A nanobody against a salmonid Ig-like domain

The surface covered by this nanobody, on an Ig-like domain-containing protein from Salmoninae, was made mostly of β-strands. One strand offered backbone groups for pairing, and around it aliphatic side chains lay among lysines, glutamines, glutamates and an arginine.

Target sequence: GEPSMELLLVPNEELSGSGTQKLMCSGRGFNPQIKWLSGSNQRSAADNERRMREDGHVAVTSHITVTQQEWNEGKDFICEVIDKDLQKIVRKSTSLCTGSL

Starting nanobody: QVQLQESGGGLVQAGGSLRLSCAASGNISGISITGWYRQAPGKERELVASITTTGVTLYADSVKGRFTISRDNAKNTVYLQMNSLKPEDTAVYYCAASTYRDDEVYNLWSVPMDYWGQGTQVTVSS

Computed backbone of the complex, before any changes:
Amino acid sequence: GEPSMELLLVPNEELSGSGTQKLMCSGRGFNPQIKWLSGSNQRSAADNERRMREDGHVAVTSHITVTQQEWNEGKDFICEVIDKDLQKIVRKSTSLCTGSL
Amino acid sequence: QVQLQESGGGLVQAGGSLRLSCAASGNISGISITGWYRQAPGKERELVASITTTGVTLYADSVKGRFTISRDNAKNTVYLQMNSLKPEDTAVYYCAASTYRDDEVYNLWSVPMDYWGQGTQVTVSS
Repeated sequence: GEPSMELLLVPNEELSGSGTQKLMCSGRGFNPQIKWLSGSNQRSAADNERRMREDGHVAVTSHITVTQQEWNEGKDFICEVIDKDLQKIVRKSTSLCTGSL
Repeated sequence: QVQLQESGGGLVQAGGSLRLSCAASGNISGISITGWYRQAPGKERELVASITTTGVTLYADSVKGRFTISRDNAKNTVYLQMNSLKPEDTAVYYCAASTYRDDEVYNLWSVPMDYWGQGTQVTVSS
């Protein structure tokens, strides 16, 4: 098996009016863990959720909130899914330049 | 683009300790994984330990419990603390780094490394 992931912008009215952008990352595997990066610095998640699915795979979901200033400056935000049981890693990144325009 | 400079090698007696350092410079924002490899005379280069920028570590079975990899993100430096050294740890130790690639799944044991240091000799006498 291989881990899989998605990285999405979260659209909502609060984000458009509040000066922040919310990002959501999900990962799947046997023992997946999500980490967030901006540049070389790890970011703390706003929340994390972990579920065992009926097929025996584990799904994890994590969110971060970034300021609209950081987003508008074109910073890259990276979600990293590491599965230590599979000993595999996958990453996706997003930014104003690559993910939304 | 990225330069890696190892230091800390040398001669040490069995049972002793050494700490290797790998300082990264240049365009380092793209580094995702840093690893220590070693090559003994007549043998193939092998992964000893690696660490992601988020602190997730991997160790070869032959060094588990004796070696510790760590990173100092402020100094862009990765360390290998080598304790309880044995003559079979004698090798040239190389620092290597892999850059980030979107949507590619890697086995942690076989991450392709884009940049390599010159190596530092570790010699463990019996």

All structures and effects described here were computed, and none was measured. Residues are numbered sequentially along each chain, without an antibody numbering scheme.

In the starting model, the binder's CDR3 loop ran along the target strand from Gln87 to Ser93. CDR2 covered target Lys35, Leu37, Gln42, Glu80 and Ile82, and CDR1 reached target Arg91. Each mutant was made from and compared with the baseline, the best design up to that point.

1. When binder aspartate 102 was changed to serine, predicted binding weakened. In CDR3, Asp102 had rested against target Lys92 and hydrogen-bonded to both the backbone and side chain of Ser93. The mutant could not be placed reliably, perhaps because serine lacked the carboxylate's reach and charge. Aspartate was retained.

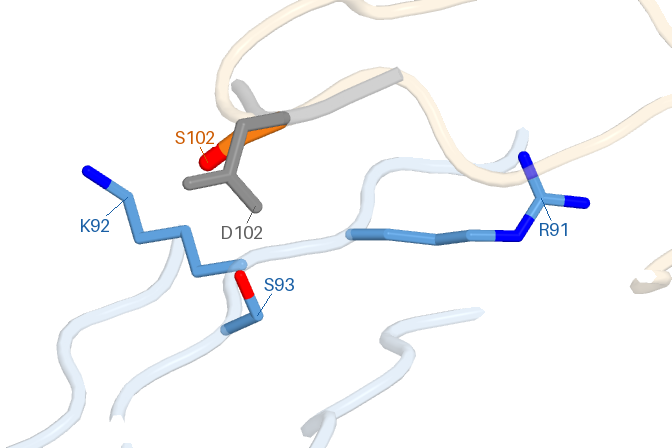
Aspartate 102 (gray) to serine (orange), with target Arg91, Lys92 and Ser93 in blue. Here and below, any dashes link polar atoms that lie close in one sampled model; a bond that most other predictions lack is treated as absent in the text.

2. With leucine 58 changed to asparagine and aspartate 103 to threonine, the binder was predicted to underperform the baseline. Leu58 in CDR2 had only grazed target Gln87, whereas Asp103 in CDR3 had paired with the backbone of target Arg91 and formed a salt bridge with Lys92. No dependable structure emerged to show which change mattered, and both were dropped.

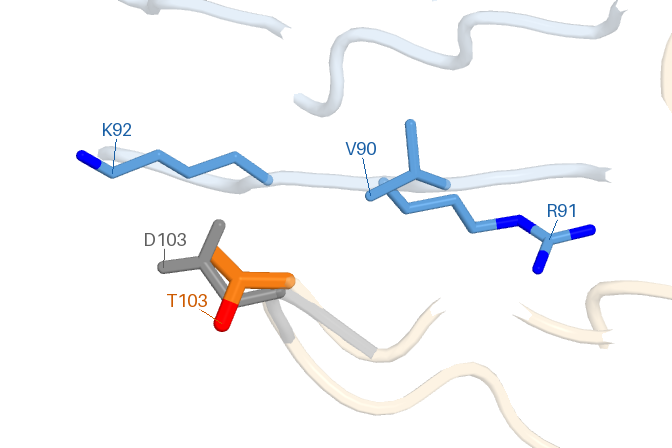
Aspartate 103 to threonine, beside target Val90, Arg91 and Lys92.

3. Here, changing threonine 52 to tryptophan and tyrosine 100 to tryptophan kept predicted binding steady. In CDR2, Trp52 lay against target Ile89, which threonine had scarcely reached, while Trp100 in CDR3 preserved the tyrosine's contact with target Arg91. Binder Thr54 also gained packing against target Glu80. The larger rings seemed to fit without net benefit, and the baseline stood.

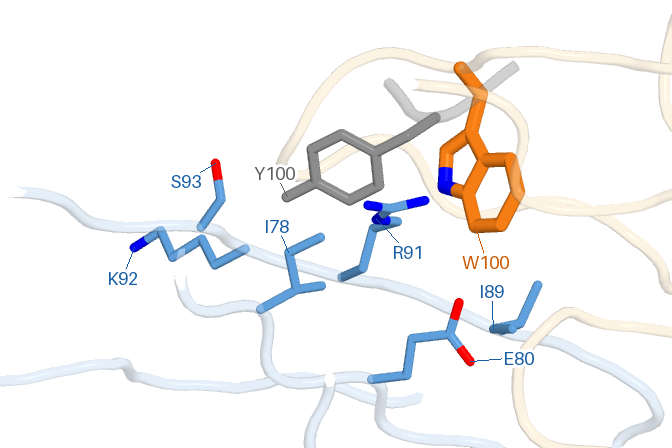
Tyrosine 100 to tryptophan, with target Ile78, Arg91 and neighboring residues.

4. The change of valine 105 to arginine probably made a much worse binder, according to the prediction. Val105 in CDR3 had nestled among target Glu2, Pro3, Lys88 and Val90. The mutant had no convincing placement and was discarded. A long, charged side chain presumably fitted poorly where a compact, nonpolar one had sat.

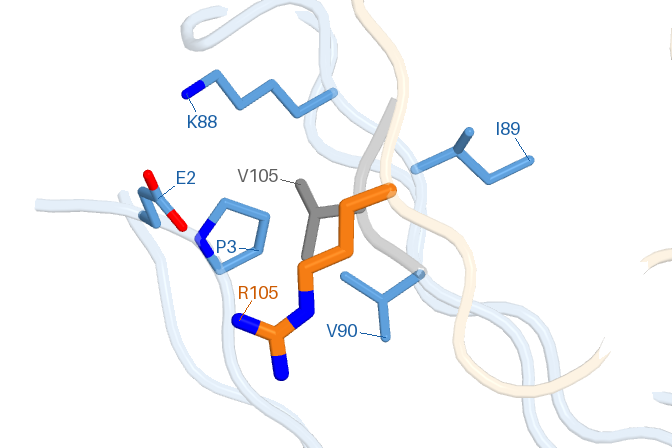
Valine 105 to arginine, among target Glu2, Pro3, Lys88 and Val90.

5. When tyrosine 100 and valine 105 were both changed to glutamate, modelled binding weakened, and the pair was rejected. The original residues had leaned on target Arg91 and the patch around Lys88, respectively. Acids might seem suited to such neighbors, but the complex became uncertain, suggesting that lost packing outweighed any charge attraction.

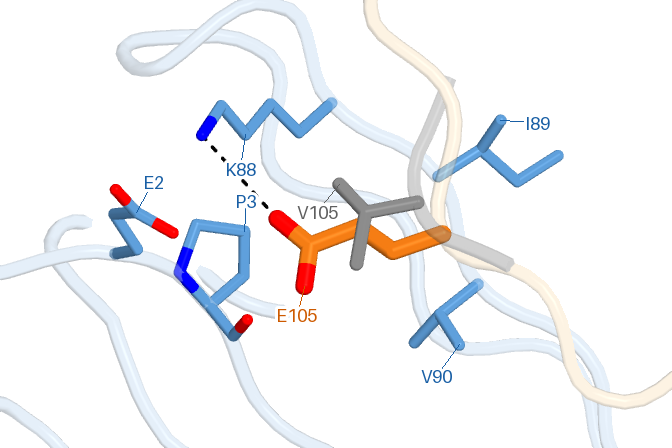
Valine 105 to glutamate, among target Glu2, Pro3, Lys88 and Val90.

6. With threonine 52 changed to tyrosine and aspartate 102 to glutamine, predicted binding fell far below the baseline. No reliable arrangement was found, and neither change was kept. Since position 52 had accepted a large ring in mutant 3, disruption of the bonds from Asp102 to target Ser93 seemed the likelier cause, although the changes were not separated.

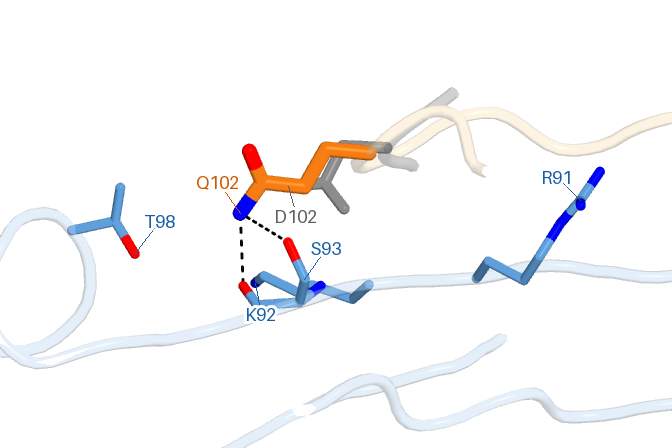
Aspartate 102 to glutamine, near target Arg91, Lys92 and Ser93.

7. Changing tyrosine 106 to asparagine left computed binding about level. Both residues made the same main-chain hydrogen bond from CDR3 to target Ile89, which suggested that the ring contributed little. Binder Val105 lost its contact with target Glu2 at no evident cost. The baseline kept its tyrosine.

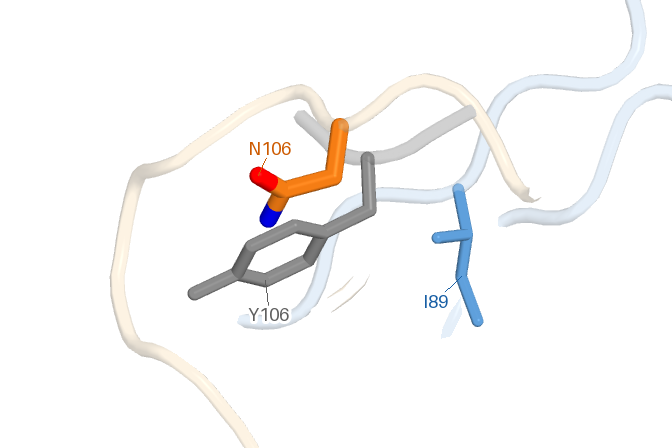
Tyrosine 106 to asparagine, beside target Ile89.

8. The change of threonine 54 to aspartate gave what was expected to be a much poorer binder. Thr54 in CDR2 had fitted against target Lys35, Leu37 and Gln42 while hydrogen-bonding to Glu80. Aspartate would replace a hydroxyl donor with a negative charge beside that glutamate, a plausible reason why the mutant found no settled position. It was set aside.

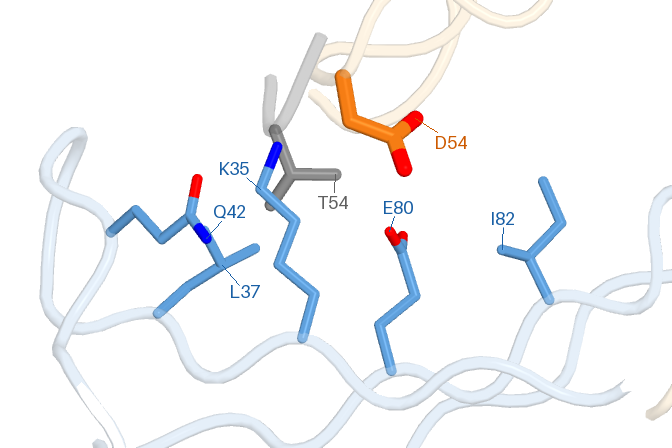
Threonine 54 to aspartate, with target Lys35, Leu37, Gln42 and Glu80.

9. When threonine 54 was changed to leucine, predicted binding declined and the binder's placement became doubtful. Leucine might have suited target Leu37, but it was bulkier than threonine and had no hydroxyl for target Glu80. Nonpolar character alone was apparently insufficient, and threonine stayed.

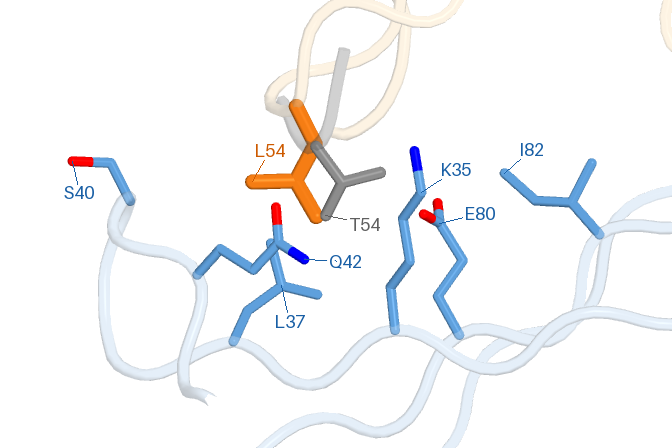
Threonine 54 to leucine, with target Lys35, Leu37, Gln42 and Glu80.

10. With aspartate 103 changed to glycine, the binder was predicted to outbind the baseline. Glycine gave up the packing and salt bridge with target Lys92 but kept the backbone bond to Arg91, and binder Tyr100 gained a hydrogen bond to target Ser93. Greater backbone freedom, which the threonine of mutant 2 would not have offered, may have let the loop settle. This mutant became the baseline.

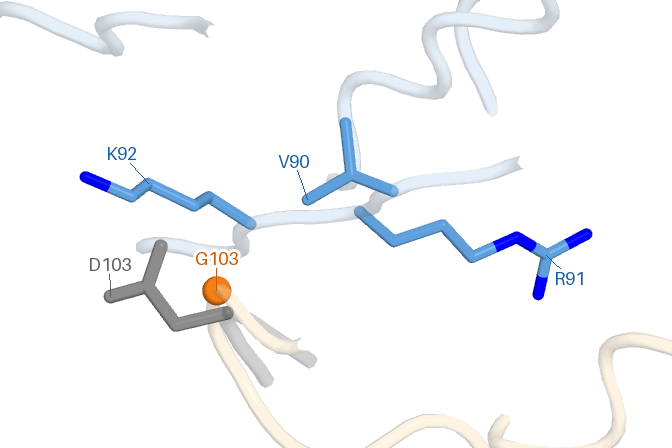
Aspartate 103 to glycine, beside target Val90, Arg91 and Lys92.

11. Here, changing serine 32 to glycine held modelled binding about constant. The contact between this CDR1 position and target Arg91 nearly vanished, and binder Tyr100 lost its packing against target Ile78 and its bond to Ser93. These interactions seemed to carry little weight. Serine remained in the baseline.

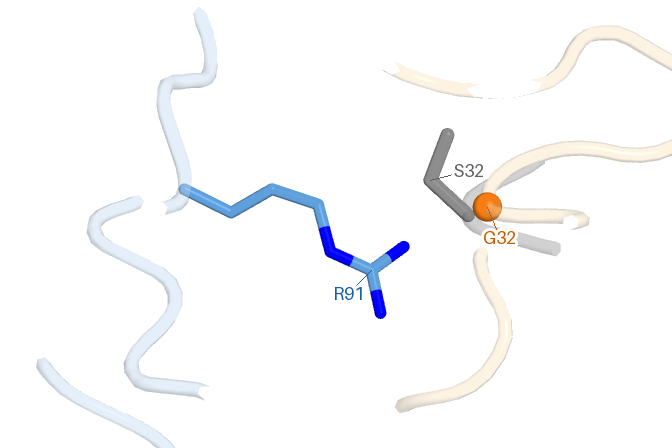
Serine 32 to glycine, beside target Arg91.

12. The change of threonine 54 to arginine yielded a far worse binder in the prediction, with no trustworthy geometry, and was not adopted. Although arginine could in principle pair with target Glu80, it was probably too long for the space that threonine had occupied against target Lys35, Leu37 and Gln42.

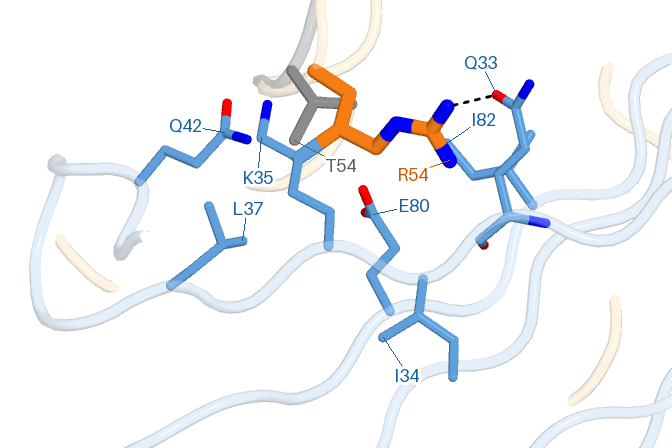
Threonine 54 to arginine, with target Lys35, Leu37, Gln42 and Glu80.

13. When glycine 30 was changed to tryptophan and tyrosine 106 to arginine, predicted binding dropped sharply. Trp30 in CDR1 reached target Asp76, whereas glycine had had no steady partner. Arg106 kept the backbone bond to target Ile89 and added packing against it. These contacts did not explain the loss, and both changes were abandoned.

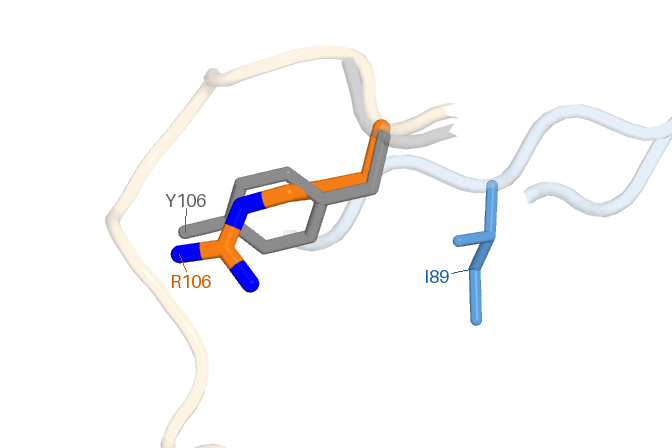
Tyrosine 106 to arginine, beside target Ile89.

14. With glutamate 104 changed to valine and asparagine 107 to aspartate, the binder surpassed the baseline in computed binding. Before and after, these CDR3 positions only brushed the target, 104 at Ile89, Val90 and Arg91, and 107 at Gln87 and Lys88. Contacts therefore offered no explanation, though valine's preference for extended backbones or aspartate's attraction to the lysine may have helped. Both changes joined Gly103 in the baseline.

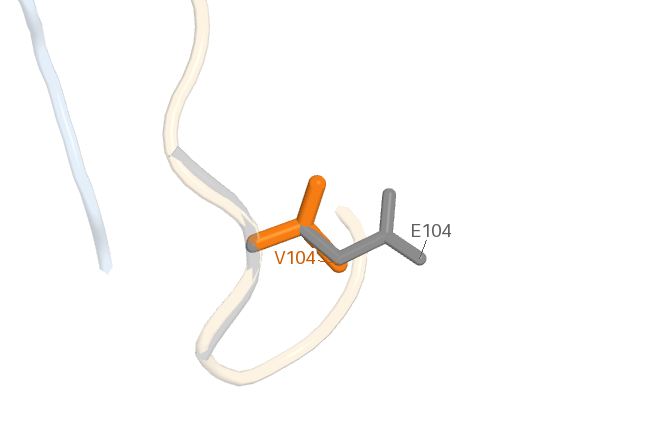
Glutamate 104 to valine, with no target residue near enough to be drawn.

15. Changing leucine 108 to asparagine greatly lowered predicted binding. Leu108 in CDR3 had paired with the backbone of target Gln87 and lain against Gln87 and Ile89. A polar amide was presumably a poor cover for that largely aliphatic surface. The complex was no longer well defined, and leucine was kept.

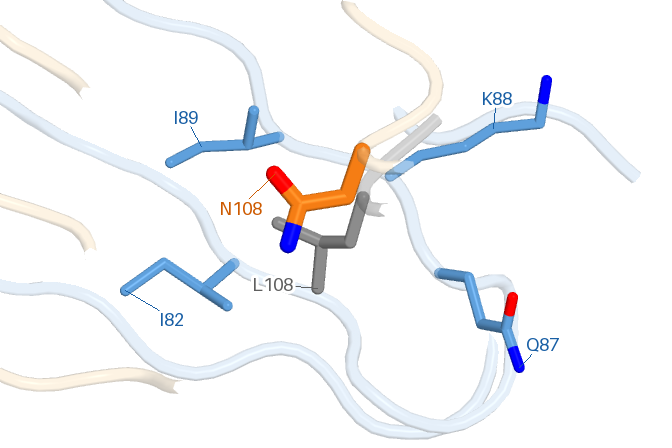
Leucine 108 to asparagine, with target Ile82, Gln87, Lys88 and Ile89.

16. The changes of isoleucine 33 to tyrosine and threonine 54 to isoleucine were expected to make a much weaker binder. Position 33 in CDR1 lost its faint contact with target Ile89. Ile54 touched target Lys35 and Ile82, but lost the hydrogen bonds to Lys35 and Glu80 and the packing against Leu37, Gln42 and Glu80. Binder Tyr100 also disengaged from target Ile78 and Ser93. The losses at 54 fitted a need for threonine, though Tyr33 may have contributed. Neither change was retained.

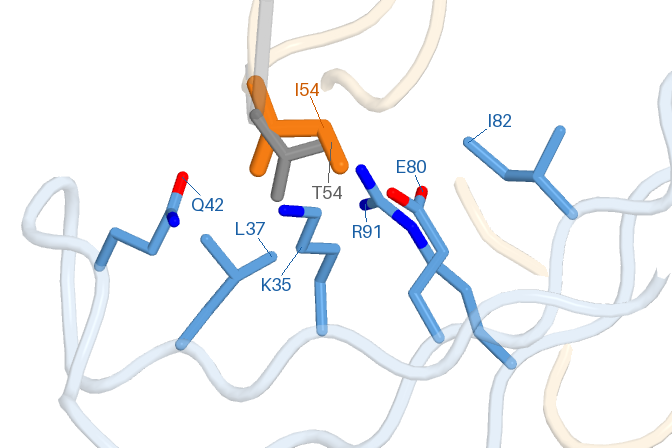
Threonine 54 to isoleucine, with target Lys35, Leu37, Gln42, Glu80 and Ile82.

17. When valine 105 was changed to histidine and leucine 108 to methionine, modelled binding weakened greatly. His105 hydrogen-bonded to the backbone of target Pro3 but packed only against Val90. Met108 preserved leucine's contacts and added target Lys88, while binder Tyr100 lost target Ile78. The reduced packing at 105 was a plausible but unproven cause, and the baseline stood.

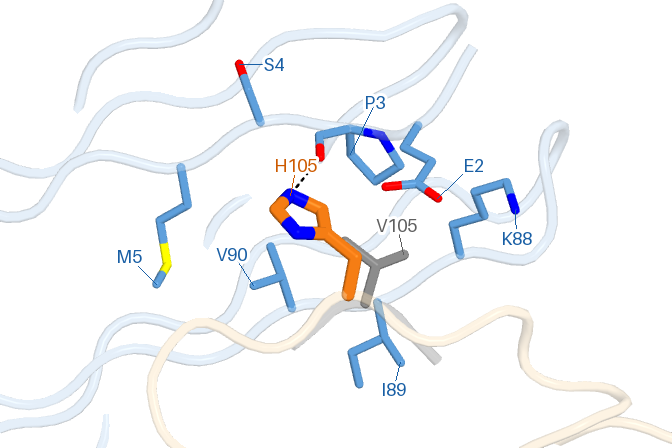
Valine 105 to histidine, among target Glu2, Pro3, Lys88 and Val90.

18. With serine 32 changed to leucine, the binder was predicted to bind better than the baseline. Leu32 kept the contact with target Arg91 and extended to Ile89, probably covering nonpolar surface beyond the reach of serine or glycine. Binder Thr54 gained a backbone hydrogen bond to target Gln42, while binder Tyr100 lost its bond to target Ser93. The change was kept.

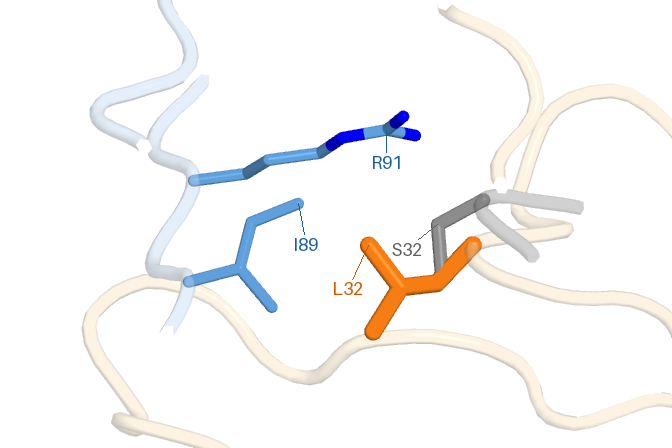
Serine 32 to leucine, beside target Ile89 and Arg91.

Mutant 18 was the best design overall, with a confidently modelled interface and far better predicted binding than the start. It combined serine 32 to leucine, aspartate 103 to glycine, glutamate 104 to valine and asparagine 107 to aspartate.

Final nanobody: QVQLQESGGGLVQAGGSLRLSCAASGNISGILITGWYRQAPGKERELVASITTTGVTLYADSVKGRFTISRDNAKNTVYLQMNSLKPEDTAVYYCAASTYRDGVVYDLWSVPMDYWGQGTQVTVSS

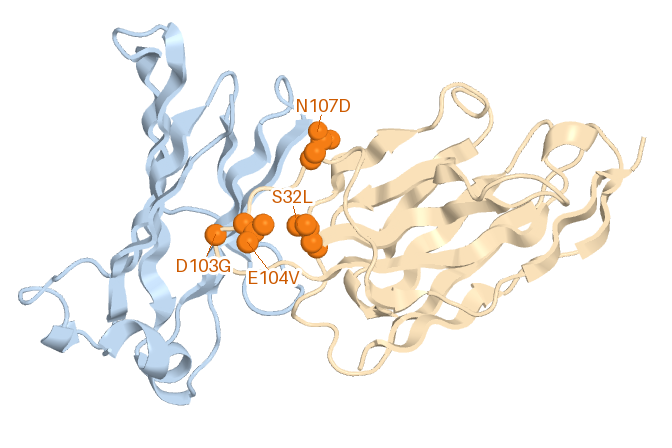
The final complex, with the target pale blue, the binder pale orange and the side chains that differ from the start as orange spheres.

The predictions favored a binder whose CDR3 paired with the target strand, joining the backbones of binder positions 103, 106 and 108 to target Arg91, Ile89 and Gln87. Along that loop they preferred aspartate at 102 for target Ser93, glycine at 103 even at the cost of a salt bridge, compact valine at 105 and hydrophobic leucine at 108. Val104 and Asp107 were favored as a pair. Position 100 accepted either aromatic residue tried, and 106 did not need its ring.

Outside CDR3, the predictions favored leucine at binder position 32, against target Ile89 and Arg91, and threonine at 54, apparently for its small size and its hydroxyl beside target Glu80. They argued against charged or bulkier residues at 54 and 105, a neutral replacement at 102 and a small polar residue at 108. Neither an added contact nor a nearby opposite charge was enough to ensure better predicted binding.